A minibinder for an Lrp/AsnC family regulator

The target is a transcriptional regulator of the Lrp/AsnC family from the TACK group of archaea, and the sequence used may cover just one domain.

Target sequence: MVVKAYILVTLTPGSERKVCRKIAENEEVVEVSELYGEYDALLQVRVSNLRELDTFITDKIRSLPDVYLTSTMIVAKQYKGDR

The starting binder has 94 residues: SLSFLEIPILLFDAIRDNGLISEENYKKAKAELEAKGDELDYEDVEEIFDRYLGENGEDLLLAWASFYLNHRDDPDFEEKLKEFVERYAERVNQ

Predicted starting complex, target first:
Amino acid sequence: MVVKAYILVTLTPGSERKVCRKIAENEEVVEVSELYGEYDALLQVRVSNLRELDTFITDKIRSLPDVYLTSTMIVAKQYKGDR
Amino acid sequence: SLSFLEIPILLFDAIRDNGLISEENYKKAKAELEAKGDELDYEDVEEIFDRYLGENGEDLLLAWASFYLNHRDDPDFEEKLKEFVERYAERVNQ
Repeated sequence: MVVKAYILVTLTPGSERKVCRKIAENEEVVEVSELYGEYDALLQVRVSNLRELDTFITDKIRSLPDVYLTSTMIVAKQYKGDR
Repeated sequence: SLSFLEIPILLFDAIRDNGLISEENYKKAKAELEAKGDELDYEDVEEIFDRYLGENGEDLLLAWASFYLNHRDDPDFEEKLKEFVERYAERVNQ
């Protein structure tokens, strides 16, 4: 089983570059994007199972002092193309 | 606080209450969860979902995992769990 997830995070103002670079060092992370809007970054994550996702979020994301809110969305189905 | 592995019984009660599982499969799933006890792991939960929820098992497991990871520390977690299952049931019946 492959588990793909998107994680929205809010960060301490001014910490965005530092935190995003650190998050990007993790093997589970496919991409980190800084965002305009209510959230400060979007993480694209790929792991082998739900246990690995839970461990990653707890140990590598929520453990960071500059990360406040996380919102995790596991991909149910992917479609090509938008209209 | 409840862990991902400690809540499956509460979850299956809500699934049964919302008509998403037969009474027969509910009893079997609950018996397997109780039999695993402290040895229950993520792979066991995945297999139980697949075995007793059929084609919807993986979809519900992933929807549940998303909900759990976002709400596991909320003081009103049990209320939100029931609401989550109710809304899921409404979606699949449309």

The site on the target combines a helical surface (L50, R51, L53, D54, I57, T58 and R62), strand residues (V3 and T70 through I74) and the loop residues M1 and N49. The binder meets it mainly with helices 3 and 4. Every structure and binding effect here is computed rather than measured. All mutations are in the binder, and each mutant is built on and compared with the baseline, the best design up to that point.

Mutant 1. Here is what E39R with A65G is predicted to do: raise affinity. Position 39, in a loop, has no lasting target contact before or after. A65 in helix 4 rests against target L50, whereas glycine only grazes target L50 and I74. Binder E58 now meets target M1, and binder S66 gains contact with target I74 and a hydrogen bond to the target T72 backbone. Hydrogen bonds from binder L69 to target R62 and binder R72 to target T58 drop out, though later baselines regain them. Removing the methyl group may let the helix settle differently, but neither mutation is tested alone. Both are carried forward.

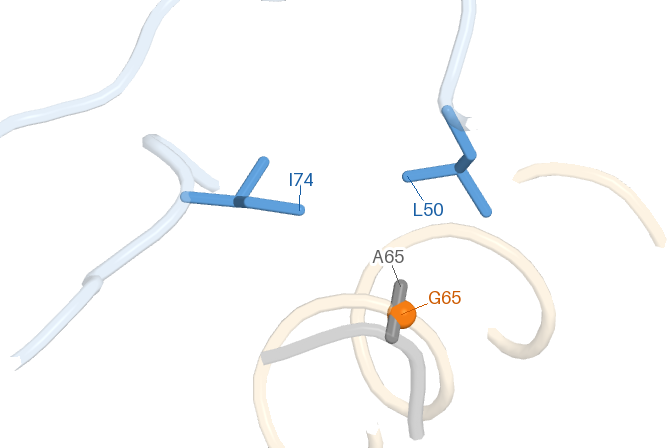
A65G beside target L50 and I74, with the old side chain gray, the new one orange and target residues blue. Throughout, dashed lines are the polar contacts of just the one model drawn; the text goes by what most predictions agree on, which may be fewer bonds.

Mutant 2. For D17E, E47R and F49H, the predicted outcome is a loss of affinity. Position 17 in helix 1 and positions 47 and 49 in helix 3 make no steady contact with the target in either form. Binder S66 loses its bond to the target T72 backbone, but the contacts do not show which mutation is responsible. The baseline stays.

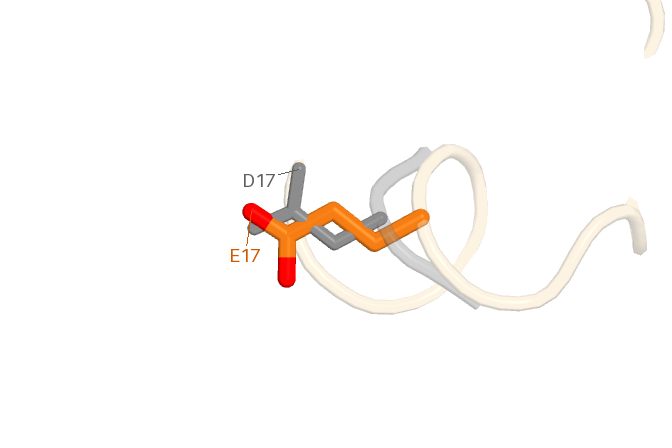
D17E, with no target residue near enough to draw.

Mutant 3. E43L, L61Q and L69I have a strongly unfavorable computed effect on binding, and no reliable complex emerges. In the baseline, E43 in helix 3 forms a salt bridge with target R51, while in helix 4, L61 lies against target L50 and L69 against target L53 and D54. The mutant removes a charge, makes a hydrophobic contact polar and moves a branch closer to the backbone. Any of these could matter, and none is kept.

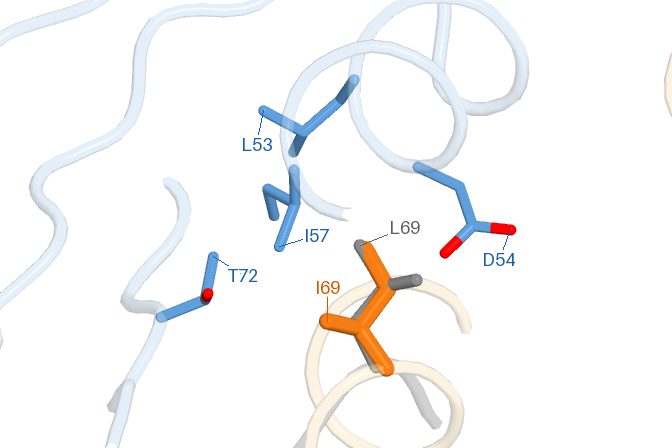
L69I with target L53, D54, I57 and T72.

Mutant 4. D38A is predicted to raise affinity. This loop position holds no steady target contact as aspartate or alanine, so the contacts do not explain the gain. An indirect effect of removing the negative charge is possible. D38A joins the baseline.

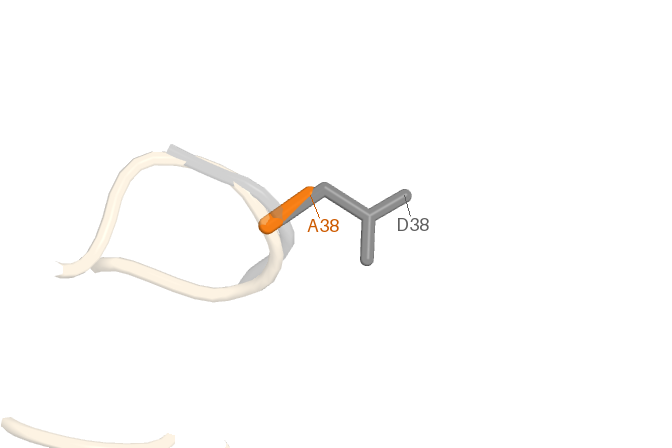
D38A, with no target residue within drawing range.

Mutant 5. For P8N, F77I and E86R, the prediction is a gain of affinity. Position 8 in helix 1 and positions 77 and 86 in helix 5 have no lasting target contacts, and binder S66 actually loses its packing against target I74. Replacing a helical proline may steady the fold, but that is an inference, and the mutations arrive together. All three are kept.

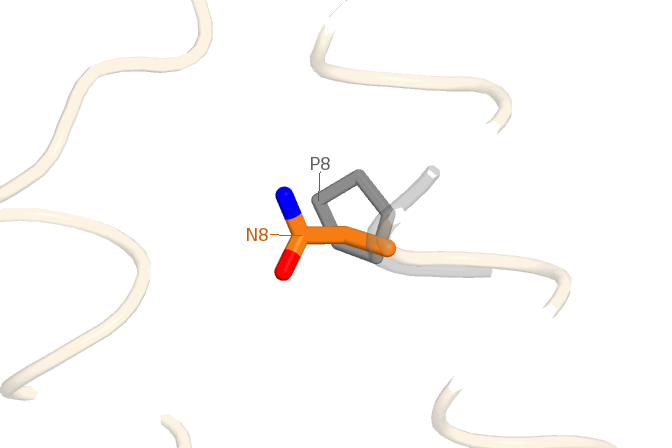
P8N, with no target residue close enough to show.

Mutant 6. The modelled effect of E43N and L69S is very unfavorable for binding, leaving no trustworthy pose. Asparagine cannot reproduce the salt bridge of E43 to target R51. Serine is small and polar where L69 covers target L53 and D54, with its backbone bonded to target R62. Both losses plausibly contribute, and the baseline stands.

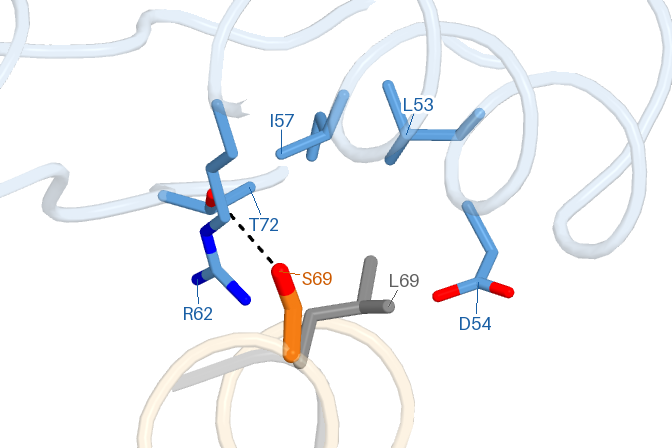
L69S with target L53, D54, I57, R62 and T72.

Mutant 7. E43F with R72H is expected to lower affinity sharply. Phenylalanine trades the salt bridge for packing against target N49 and R51. Binder R72, in the loop after helix 4, has a salt bridge to target D54 and a hydrogen bond to target T58, despite sitting near the like charge of target R62. The shorter, mostly neutral histidine keeps no steady contact. The new packing apparently cannot repay the lost charge pairs, and the mutant is dropped.

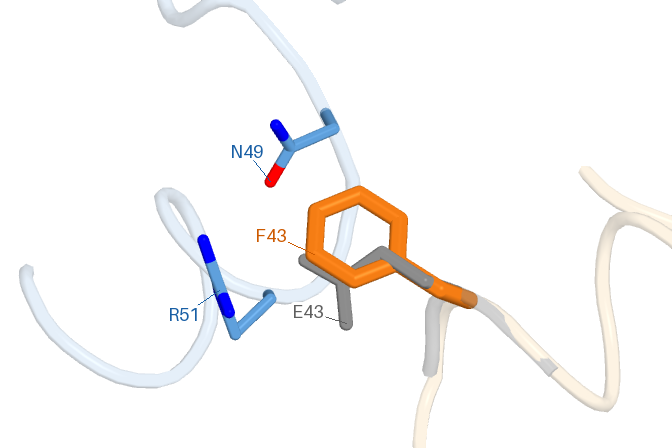
E43F beside target N49 and R51.

Mutant 8. For Y42R, E43Y and N70A, the predicted outcome is a large loss of affinity, with no dependable pose. Y42 in helix 3 ordinarily lies across target L50, R51 and D54 and hydrogen-bonds to D54. N70 in helix 4 sits against target S71 and T72 and bonds to the T72 backbone. Both lose their original chemistry along with E43, so the blame cannot be divided. The baseline is unchanged.

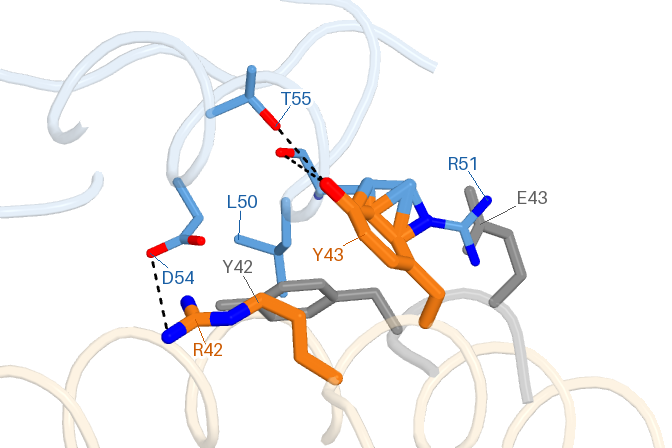
Y42R and E43Y with target L50, R51, D54 and T55.

Mutant 9. E43K, L61I and L69Q are computed to be highly unfavorable for binding, and the binder cannot be placed with confidence. Lysine puts a positive charge where glutamate pairs with target R51. Isoleucine reshapes the contact with target L50, and glutamine brings a polar group to the leucine's place by target L53. These possible causes remain entangled, and all three mutations are discarded.

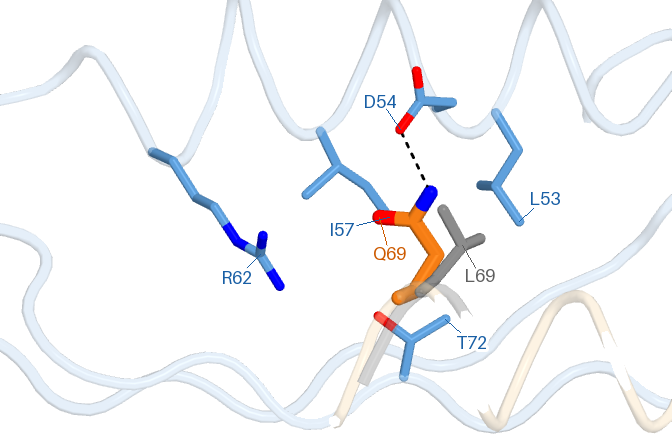
L69Q with target L53, D54, I57, R62 and T72.

Mutant 10. L61A with L69V is predicted to lower affinity greatly, again without a credible complex. Both replacements are hydrophobic but shorter than the leucines that reach target L50, L53 and D54. Since E43 is intact here, the result suggests that at least one of these positions needs leucine's size or shape. The baseline keeps both leucines.

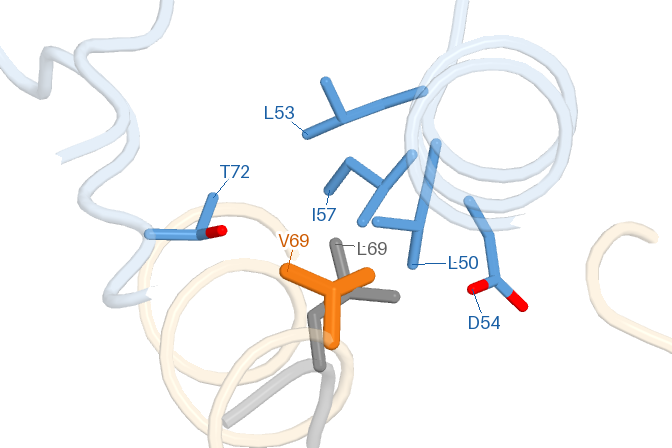
L69V with target L50, L53, D54, I57 and T72.

Mutant 11. For E43K and E46F, the model predicts a loss of affinity. K43 gives up the salt bridge to target R51 and finds no steady partner. E46 in helix 3 brushes target M1, N49 and L50, while phenylalanine brushes only M1. Binder S66 regains packing on target I74, but the pair is not kept. The binder still docks, which suggests that E43K alone does not account for the collapse of mutant 9.

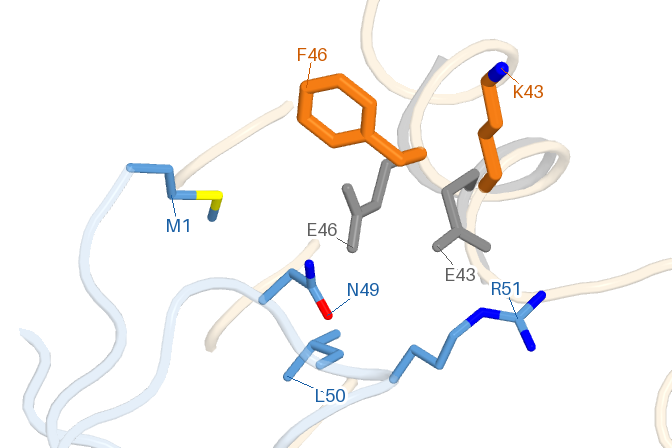
E46F and E43K with target M1, N49, L50 and R51.

Mutant 12. The predicted effect of Y42M is strongly unfavorable for binding. Methionine still touches target L50 and R51 but loses both the packing and the hydrogen bond to target D54. Binder E46 picks up contact with target L50 and bonds to the L50 and R51 backbone, evidently without compensating. This single mutation shows that position 42 matters, probably because tyrosine offers both a broad ring and a hydroxyl. Y42 stays.

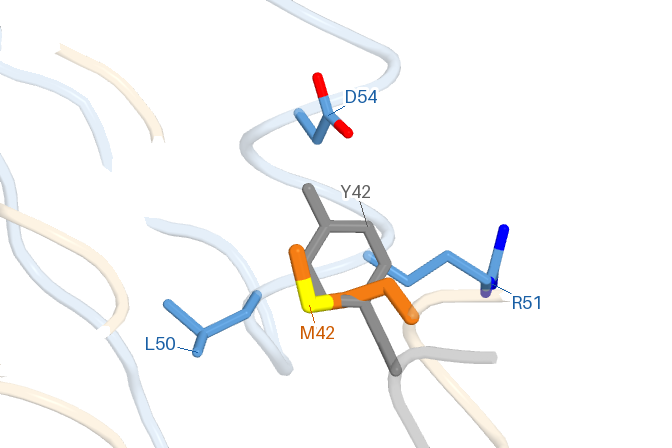
Y42M with target L50, R51 and D54.

Mutant 13. E46Y with R72Q is expected to cut affinity substantially. Tyrosine loses even the light contacts of E46. Glutamine only skims target D54, without arginine's salt bridge or its bond to target T58, although binder S66 gains packing on target I74. As in mutant 7, losing R72 is a likely contributor, but it is not isolated. The baseline holds.

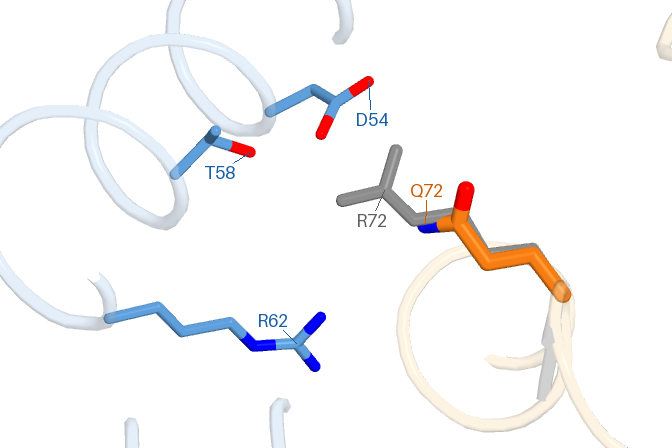
R72Q with target D54, T58 and R62.

Mutant 14. For Y42K, E43R and E46K, the computed outcome is a severe loss of affinity, with no convincing pose. The tyrosine that spans target L50, R51 and D54 is gone, and so is the glutamate that pairs with R51. The added positive charges on helix 3 probably repel that arginine as well. None is carried forward.

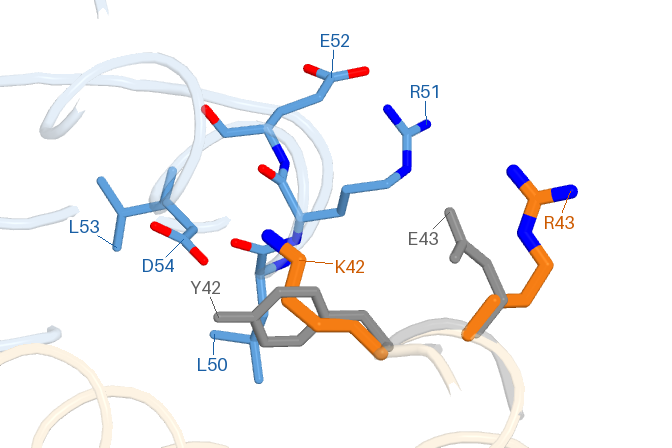
Y42K and E43R, laid onto the earlier design's pose, with target L50, R51, E52, L53 and D54.

Mutant 15. L69Y has a very unfavorable modelled effect on binding and yields no reliable complex. This single mutation shows that position 69 is sensitive in its own right. The bulky ring may not fit where leucine nestles against target L53 and D54. Together with the isoleucine, serine, glutamine and valine mutants, which all carry other changes, it points to a close shape requirement. L69 remains.

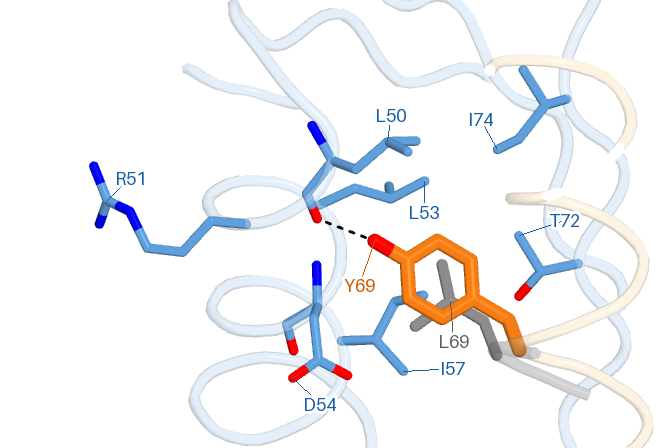
L69Y with target L50, R51, L53, D54, I57, T72 and I74.

Mutant 16. F49H with R87E is predicted to raise affinity. Neither position 49 in helix 3 nor position 87 in helix 5 contacts the target steadily, so the interface offers no explanation. F49H also appears in mutant 2, which fares worse, a reminder that a group's outcome cannot be assigned to each member. Both mutations enter the baseline.

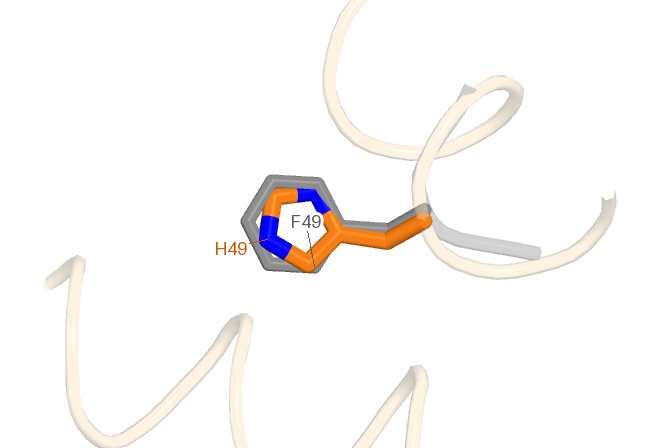
F49H, with no target residue near enough to appear.

Mutant 17. For L62A and S66N, both in helix 4, the predicted outcome is a loss of affinity. L62 presses against target I74, which alanine scarcely reaches. N66 preserves serine's hydrogen bond to the target I74 backbone and adds packing on target M73 and I74, while the backbone bond from binder L69 to target R62 disappears. The lost leucine contact may outweigh the additions. The baseline stays.

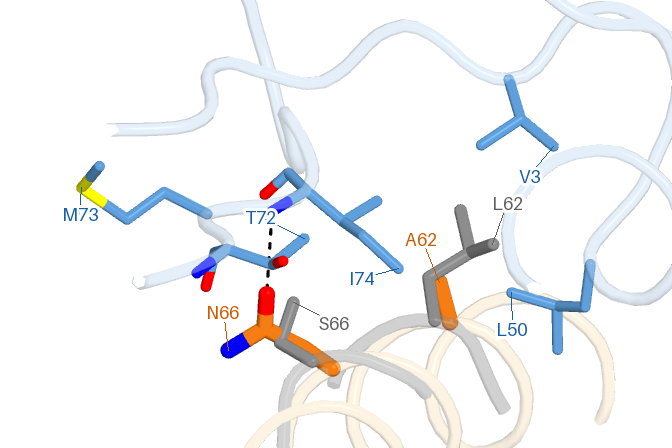
S66N and L62A with target V3, L50, T72, M73 and I74.

Mutant 18. The computed effect of L5A and S22D is roughly neutral for binding. Position 5 in helix 1 and position 22 in a loop have no lasting target contact before or after, which fits the result. Neither is adopted.

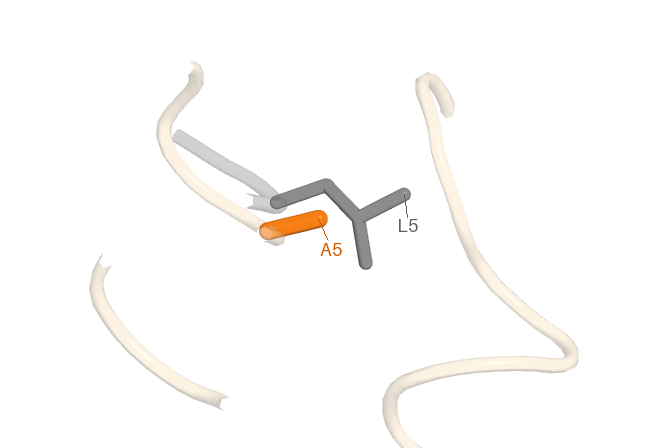
L5A, with no target residue close enough to draw.

Mutant 19. N70H is predicted to lower affinity. Histidine hydrogen-bonds to target S71 but gives up asparagine's packing on target S71 and T72 and its bond to the T72 backbone. Binder D73 gains a salt bridge to target R62 and binder S66 packs against target I74, while binder L69 loses its bond to target R62. The compact amide seems better matched to this strand, and N70 is retained.

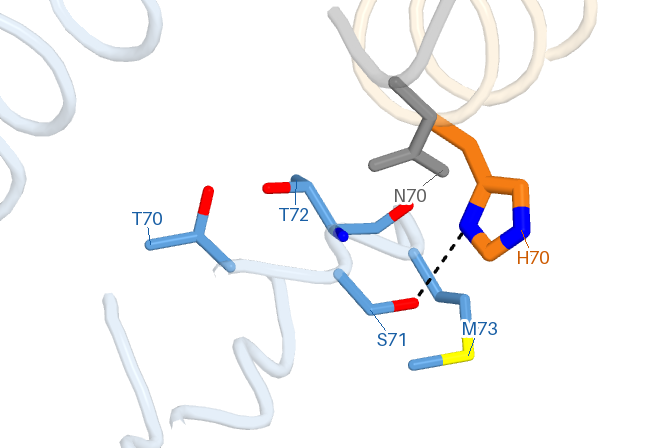
N70H with target T70, S71, T72 and M73.

The best design overall is mutant 16, which carries P8N, D38A, E39R, F49H, A65G, F77I, E86R and R87E. It is predicted to bind far better than the start, with a confidently modelled interface.

Final sequence: SLSFLEINILLFDAIRDNGLISEENYKKAKAELEAKGARLDYEDVEEIHDRYLGENGEDLLLAWGSFYLNHRDDPDIEEKLKEFVREYAERVNQ

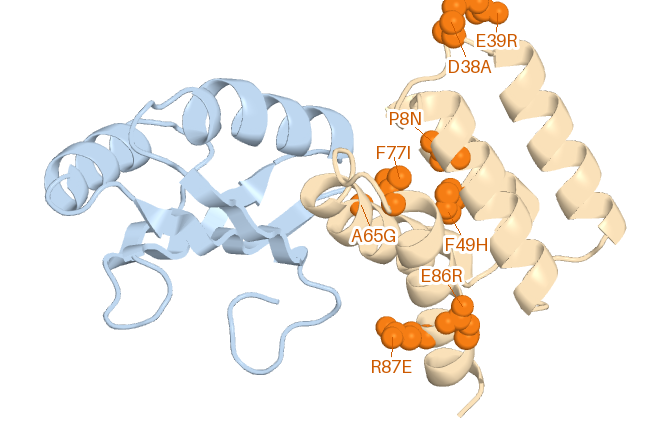
The final complex, with the target pale blue, the binder pale orange and side chains that differ from the start as orange spheres.

The predictions favor a binder that covers the hydrophobic part of the target helix and pairs with its charges. Binder Y42 supplies a ring over target L50 and R51 and a hydrogen bond to D54, and binder L69 fits against target L53 and D54. Single mutations support both choices. Binder L61 and W64 add cover for target L50, although L61 is changed only in combinations and W64 is never varied. A negative side chain at binder 43 suits target R51, and an arginine at binder 72 suits target D54 and T58, again judging from combined mutations.

Along the target strand, the predictions favor asparagine at binder 70 to bond to the T72 backbone, a small polar residue such as serine at 66 to bond to the I74 backbone, and leucine at 62 against I74. Glycine at 65 is compatible with this arrangement. They argue against replacing Y42, resizing the interface leucines, placing positive charge opposite target R51, or trading salt bridges for other contacts. Apart from A65G, the retained mutations all lie at positions without steady target contact, so the favored course is to preserve the contacting side chains and explore the scaffold around them.